Scientist: The target is an ImmA/IrrE family metallo-endopeptidase: MPYDPYEHADQLGLHVIEGNPGKGNRGLWAGNGIIIIRPGLTCIQFRCTLAHEIVHAEYDPPIIPRHLSPKAEAKADRIAAERLIDRKEFSRLAEMYFDNPTQLAFELGVTPKLLETYIKHHTP

The starting antibody Fv, numbered sequentially along each chain, is: VH: QVQLQESGPGLVKPSETLSLTCTVSGFTHKYYGIHWVRQAPGKGLEWLGVIYNSGDTDYNTPFTSRLTISVDTSKNQFSLKLSSVTAADTAVYYCARARKGALEHWGQGTLVTVSS VL: EIVLTQSPDFQSVTPKEKVTITCRASQSVNNKLHWYQQKPDQSPKLLIKHISTLHSGIPSRFSGSGSGTDFTLTINSLEAEDAATYYCQQSNNNPLTFGQGTKLEIK

Computed backbone of the complex, before any changes:
């Protein structure tokens, strides 16, 4: 089953709004059921950002202060990548695009950062 | 230098399991798939399925209930098993190695006849 | 499933002539379209990959063109050894699919 972060947010009772998540950020788990996403993202950027913030909503208490540890950010990227990238689809597309990581990320519908995270944890 | 060679019995009785082996040598590495393709006498090419270097498989829809593709990495051997065969499964069976989606290397093929 | 339809099914051709074979996909296959040659009692042999890239060892009289859903294999100045059946194949989606084939004979 393909993972849909919009559907997942709805199932968790999370409200996704456009707004200012803070300087240099694309998204924020603001607490009280609210995820803030910066306007103007591409569809892929929005989808990946939402998946990442859902992980914070699940595993991290409301952010005070608003800066999470590098470990918490790495965990969110890892879990988001695992949800967004189907293992069989990765095998199929990697055969075709192994020497073009940018295109591979595009075909998988994820950012290059999340693809890099996925490969790091799923390459033997 | 990549070489593939199919082997198996040429005659299989109806309702039994067709079992073939593809021995692969000379490959260089990296992301690839070993594909199985068959060709009934006088007919076109039909893709059966693939096994990727990750171990993941994907099967053509008509065969999902009867087909198993596997690998023995200690022997560089890839196996195809097709259960419950009928005369419609009579064909030349090929294994092929894909690179970037193109089937660059093919085995010589092995004819399997399904007959009483 | 992506259906590939080749045209013509059969063509009888005089040596040294130009031959054109077409392949039409039921939906876009991007650049994931490949061409194979198969002679009687032989395995298919890759000719052209990704629309227009000549595979190693293939004579330059073979060329490929097209985009999206419409693709063409061209043989410039046909030779006797080119008598064979030709197949297009897409790898954009699983299942991989082949065209029905075009049989080419020499007059």
């Amino acid at each position: 089953m393909p993972y849909d972060p919009y559907e997942h947010a709805d199932q968790l009772g999370l409200h996704v709004i456009e707004g200012n998540p803070g300087k240099g950020n694309r998204g924020l788990w603001a607490g009280n059921g609210i995820i803030i996403i910066r306007p103007g993202l591409t569809c892929i950027q929005f989808r990946c950002t939402l998946a990442h913030e859902i992980v914070h909503a699940e595993y991290d208490p409301p952010i005070i202060p608003r800066h999470l540890s590098p470990k918490a950010e790495a965990k969110a990227d890892r879990i988001a990548a695992e949800r967004l990238i189907d293992r069989k689809e990765f095998s199929r597309l990697a055969e075709m695009y192994f020497d073009n990581p940018t295109q591979l990320a595009f075909e998988l519908g994820v950012t290059p950062k999340l693809l890099e995270t996925y490969i790091k944890h799923h390459t033997p | 230098q990549v070489q593939l060679q199919e082997s198996g019995p040429g005659l299989v009785k109806p309702s039994e399991t067709l079992s073939l082996t593809c021995t692969v040598s000379g490959f260089t590495h990296k992301y690839y798939g070993i594909h199985w393709v068959r060709q009934a006498p006088g007919k076109g090419l039909e893709w059966l399925g693939v096994i990727y270097n990750s171990g993941d498989t994907d099967y053509n829809t008509p065969f999902t209930s009867r087909l198993t593709i596997s690998v023995d990495t200690s022997k560089n051997q890839f196996s195809l098993k097709l259960s419950s065969v009928t005369a419609a499964d009579t064909a030349v069976y090929y294994c092929a190695r894909a690179r970037k989606g193109a089937l660059e290397h093919w085995g010589q093929g092995t004819l399997v006849t399904v007959s009483s | 499933e992506i259906v590939l339809t080749q045209s013509p099914d059969f063509q009888s051709v005089t040596p040294k002539e130009k031959v054109t074979i077409t392949c039409r996909a039921s939906q876009s296959v991007n650049n994931k379209l490949h061409w194979y040659q198969q002679k009687p009692d032989q395995s298919p042999k890759l000719l052209i990959k990704h629309i227009s890239t000549l595979h190693s060892g293939i004579p330059s009289r073979f060329s490929g063109s097209g985009s999206g859903t419409d693709f063409t294999l061209t043989i410039n100045s046909l030779e006797a050894e080119d008598a064979a059946t030709y197949y297009c194949q897409q790898s954009n989606n699983n299942p991989l699919t082949f065209g029905q084939g075009t049989k080419l004979e020499i007059k």

Colleague: Every structure and binding effect we discuss is a computational prediction, not a measurement.

Scientist: If heavy Y52F + light K32R were made, would binding suffer?

Colleague: Yes, predicted binding suffers. Heavy Y52 in CDR-H2 rests against target S91, R92 and E95, and light K32 in CDR-L1 against target M96 and Y97. The variant cannot be placed reliably, so its contacts offer no explanation.

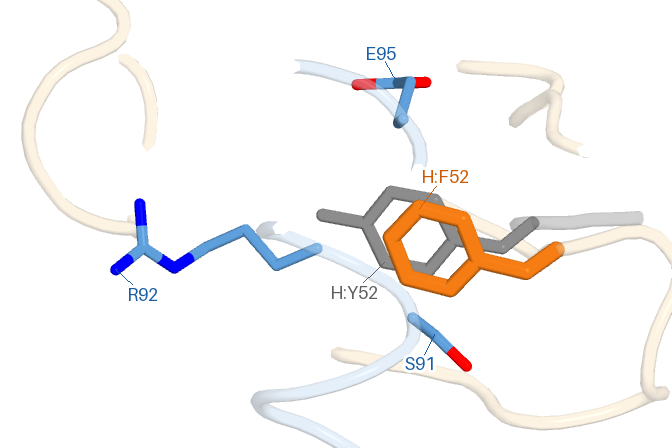
Heavy Y52F, with the old side chain gray, the new one orange, and target S91, R92 and E95 blue. These views use one predicted model apiece and draw its polar contacts as dashes; the text counts only contacts that most of the models share.

Scientist: Is heavy G33H+S54N tolerated without loss of affinity?

Colleague: No, computed affinity falls sharply. In the parent sequence, the backbone of G33 in CDR-H1 hydrogen-bonds to target E95, and S54 in CDR-H2 bonds to target S91. Histidine may crowd E95, but the new pose is uncertain and either substitution could be responsible.

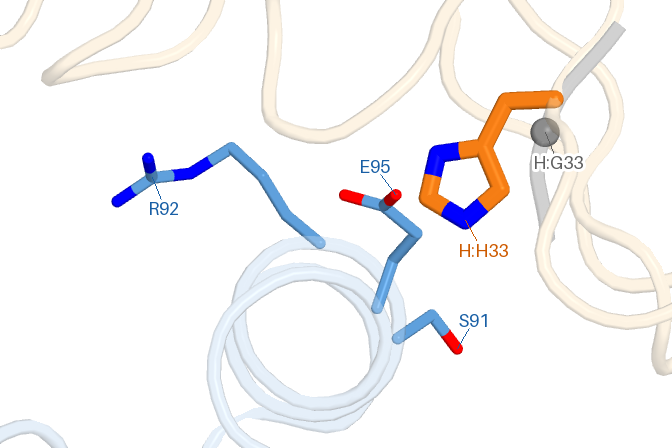
Heavy G33H with target S91, R92 and E95.

Scientist: Suppose heavy D56E were present. Would this be a poorer binder?

Colleague: No, it is predicted to be better. This CDR-H2 residue keeps its salt bridge to target R87 and contact with K88, while its hydrogen bond to S91 becomes a packing contact. Heavy R99 also gains contact with target F98. The longer acid probably fits the helix better, and it joins the parent sequence.

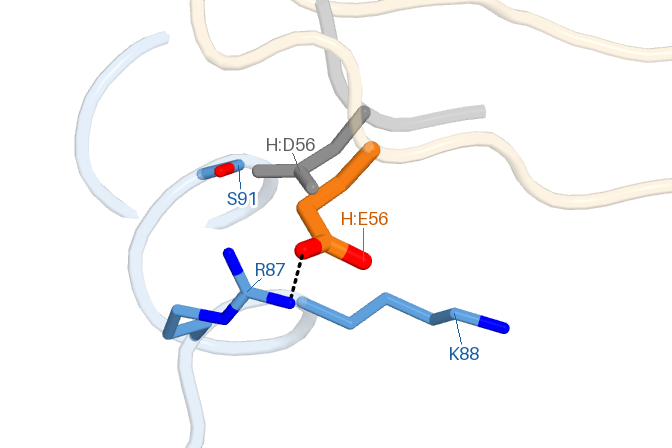
Heavy D56E with target R87, K88 and S91.

Scientist: Give a verdict on heavy Y32K+Y52E: tighter, looser or the same?

Colleague: Far looser in the prediction, with no dependable pose. Y32 in CDR-H1 only grazes target E95, whereas Y52 lies against the helix. Replacing that ring with an acid near E95 could cost packing and add repulsion, though this step doesn't separate the substitutions.

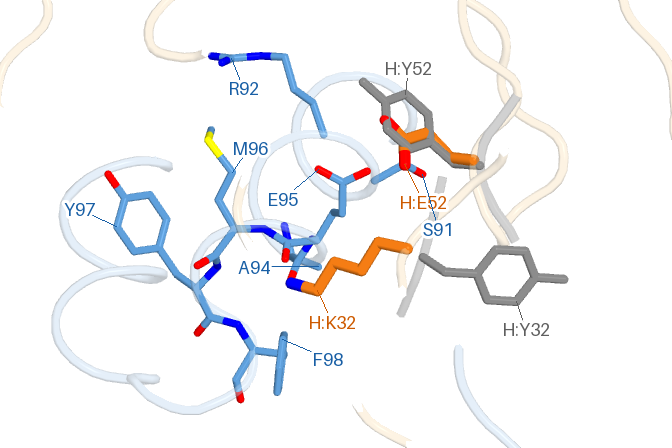
Heavy Y32K+Y52E laid onto the parent sequence's pose, with target S91, R92, E95 and F98.

Scientist: Would binding suffer with heavy Y32R+G33S?

Colleague: No, it is expected to hold about steady. R32 merely brushes target E95 and F98, and S33 bonds to E95 through its side chain where glycine uses its backbone. Heavy Y31 loses target F90, and heavy R99 loses target F98. The parent sequence stays.

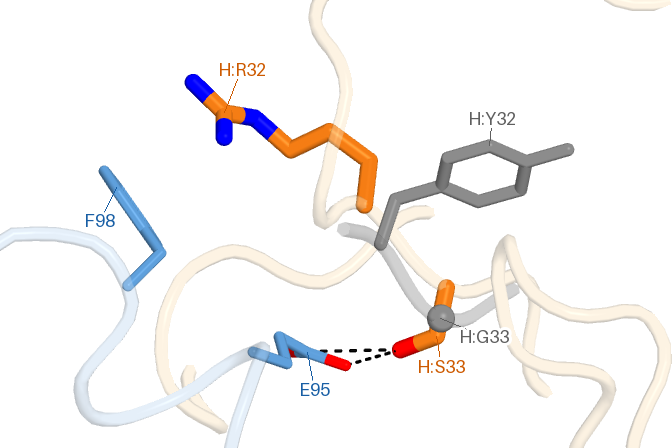
Heavy Y32R+G33S with target E95 and F98.

Scientist: Is heavy N53F tolerated?

Colleague: Yes, and predicted affinity even improves. N53 in CDR-H2 has no lasting contact, but phenylalanine settles against target F90, S91 and A94, plausibly burying a largely nonpolar patch. The heavy S54 backbone gains a bond to target R87, while heavy Y31 leaves target F90. F53 is carried forward.

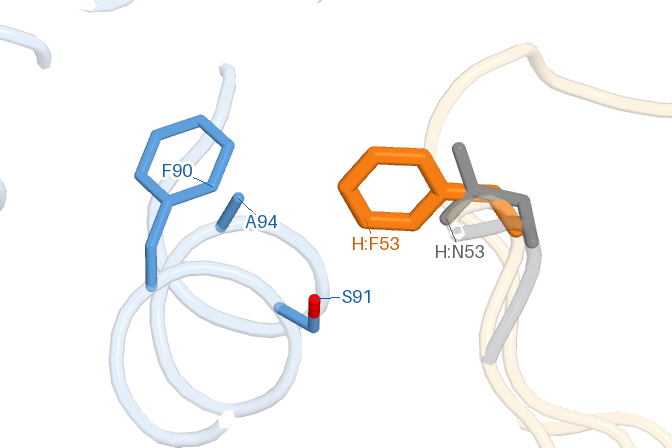
Heavy N53F with target F90, S91 and A94.

Scientist: Suppose heavy S54T + light K32F were present. A poorer binder?

Colleague: No, a better one as modelled. Heavy T54 keeps serine's hydrogen bonds to target R87 and S91 and adds packing against F90 and S91, presumably through its methyl group, though heavy F53 loses target S91. Light F32 still meets target M96 and Y97, likely good partners for a ring, but lacks lysine's hydrogen bond to Y97. Both enter the parent sequence, their separate contributions unknown.

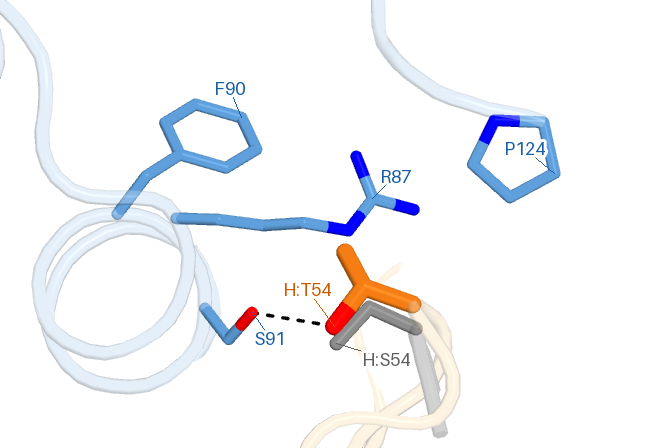
Heavy S54T with target R87, F90, S91 and P124.

Scientist: Your verdict on heavy H29V+F53N: tighter, looser or the same?

Colleague: Looser, by prediction. H29 in CDR-H1 touches target F98, and F53 covers target F90 and A94. Neither replacement keeps a stable contact. Heavy H35 gains a bond to target E95, but heavy Y31, E56 and R99 lose contacts. Removing either ring could explain the decline.

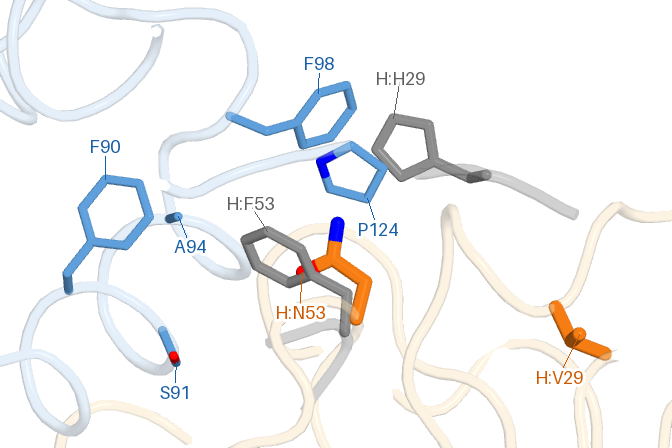
Heavy H29V+F53N with target F90, A94 and F98.

Scientist: If the reversion heavy E56D were made, would binding suffer?

Colleague: Yes, computed binding weakens. Aspartate retains the salt bridge to target R87 and hydrogen-bonds to S91, but no longer packs against K88 or S91. With charge unchanged, reach again seems to matter.

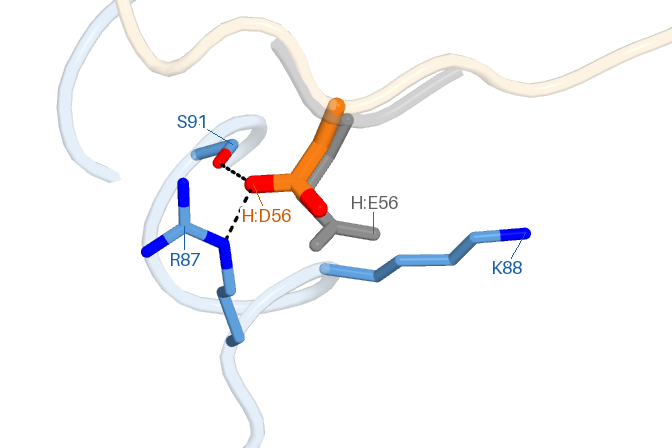
Heavy E56D with target R87, K88 and S91.

Scientist: Is heavy T54Q tolerated without loss of affinity?

Colleague: No, predicted affinity drops. Glutamine touches target R87 and still bonds to S91, but loses threonine's backbone bond to R87 and its packing against F90 and S91. Heavy Y52, F53 and E56 also shed contacts. New bonds from heavy K30 to target T123 and P124 apparently don't compensate.

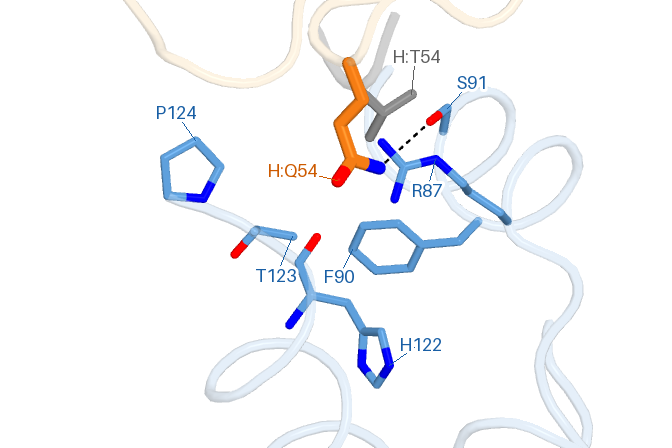
Heavy T54Q with target R87, F90, S91, T123 and P124.

Scientist: Suppose heavy Y52R + light S91R were present. Would the binder be poorer?

Colleague: Yes, far poorer in the prediction. Heavy R52 keeps tyrosine's contacts, and light S91 in CDR-L3 has only a faint touch on target M96 to lose. Both arginines form salt bridges with target E95, yet the backbones of heavy R99, K100 and G101 in CDR-H3 lose their bonds to its side chain. The arginines may be competing with that loop for the carboxylate.

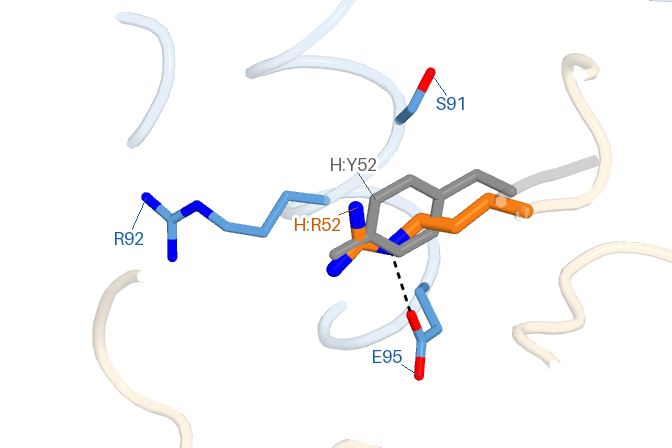
Heavy Y52R with target S91, R92 and E95.

Scientist: Tighter, looser or the same with heavy K100R?

Colleague: About the same, as computed. Arginine preserves the backbone bonds to target E95, the contact with F98 and the salt bridge to D99, so either long, positive side chain seems to serve. The parent sequence keeps lysine.

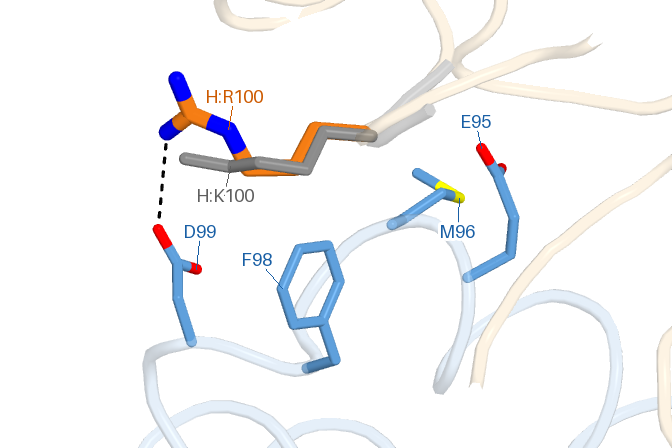
Heavy K100R with target E95, F98 and D99.

Scientist: If heavy Y31L were made, would binding suffer?

Colleague: Yes, it is predicted to. This CDR-H1 tyrosine spans target A94 and F98, while leucine reaches only F98. Polar contacts rearrange elsewhere, and heavy F53 loses target F90. The broader ring probably fills this surface better.

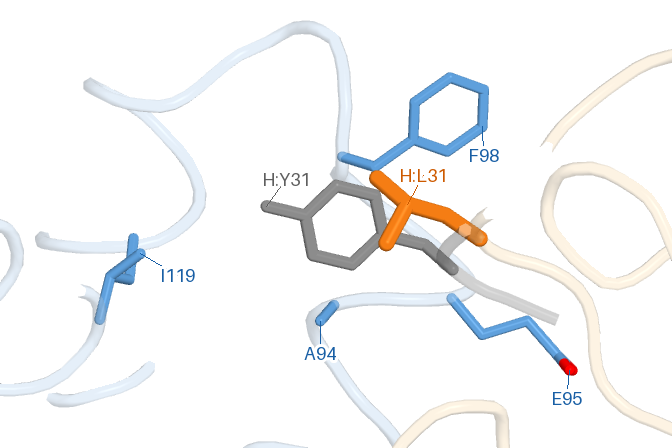
Heavy Y31L with target A94, E95, F98 and I119.

Scientist: Is heavy K100Y tolerated?

Colleague: No, modelled affinity declines. Tyrosine still touches target F98, but offers D99 packing and a hydrogen bond in place of a salt bridge. The CDR-H3 backbone also releases the side chain of target E95, although heavy G33 and H35 gain bonds to it. Positive charge appears valuable here.

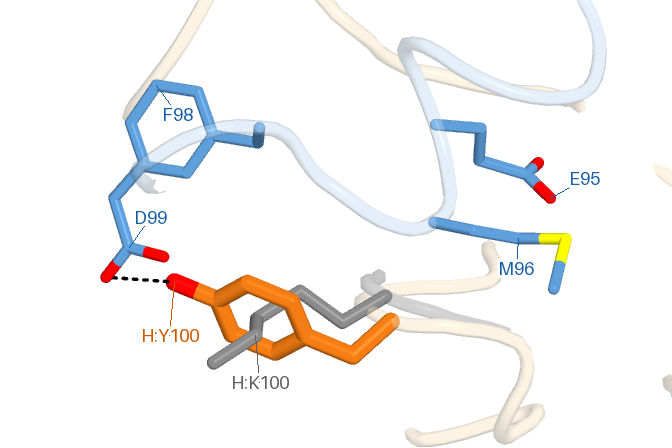
Heavy K100Y with target E95, F98 and D99.

Scientist: Which design is best overall?

Colleague: Heavy N53F+S54T+D56E with light K32F, predicted to bind far better than the start: VH: QVQLQESGPGLVKPSETLSLTCTVSGFTHKYYGIHWVRQAPGKGLEWLGVIYFTGETDYNTPFTSRLTISVDTSKNQFSLKLSSVTAADTAVYYCARARKGALEHWGQGTLVTVSS VL: EIVLTQSPDFQSVTPKEKVTITCRASQSVNNFLHWYQQKPDQSPKLLIKHISTLHSGIPSRFSGSGSGTDFTLTINSLEAEDAATYYCQQSNNNPLTFGQGTKLEIK

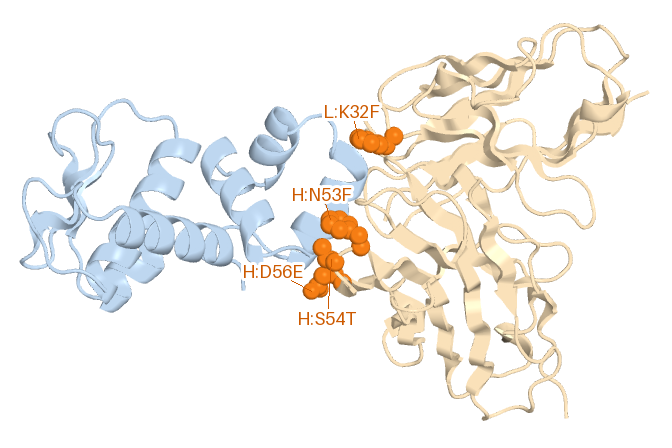
The whole final complex, target pale blue and binder pale orange, with side chains that differ from the start as orange spheres.

Scientist: What does this target want from a binder?

Colleague: The predictions favor a CDR-H2 fitted closely to the target helix: heavy Y52 against target S91, R92 and E95, an aromatic at heavy 53 over target F90 and A94, a compact threonine at heavy 54, and glutamate at heavy 56 pairing with target R87.

They also favor rings at heavy 31, and possibly 29, beside target F98, with lysine or arginine at heavy 100 for target D99 and the CDR-H3 backbone holding target E95. Light N92 and N94 meet target R92, and phenylalanine at light 32 appears compatible with target M96 and Y97.

They argue against shortening heavy 56, putting a long side chain at heavy 54, or losing the charge at heavy 100. Replacing heavy Y52, putting bulk at heavy 33 and surrounding target E95 with arginine salt bridges also look unfavorable, though that evidence comes only from paired substitutions.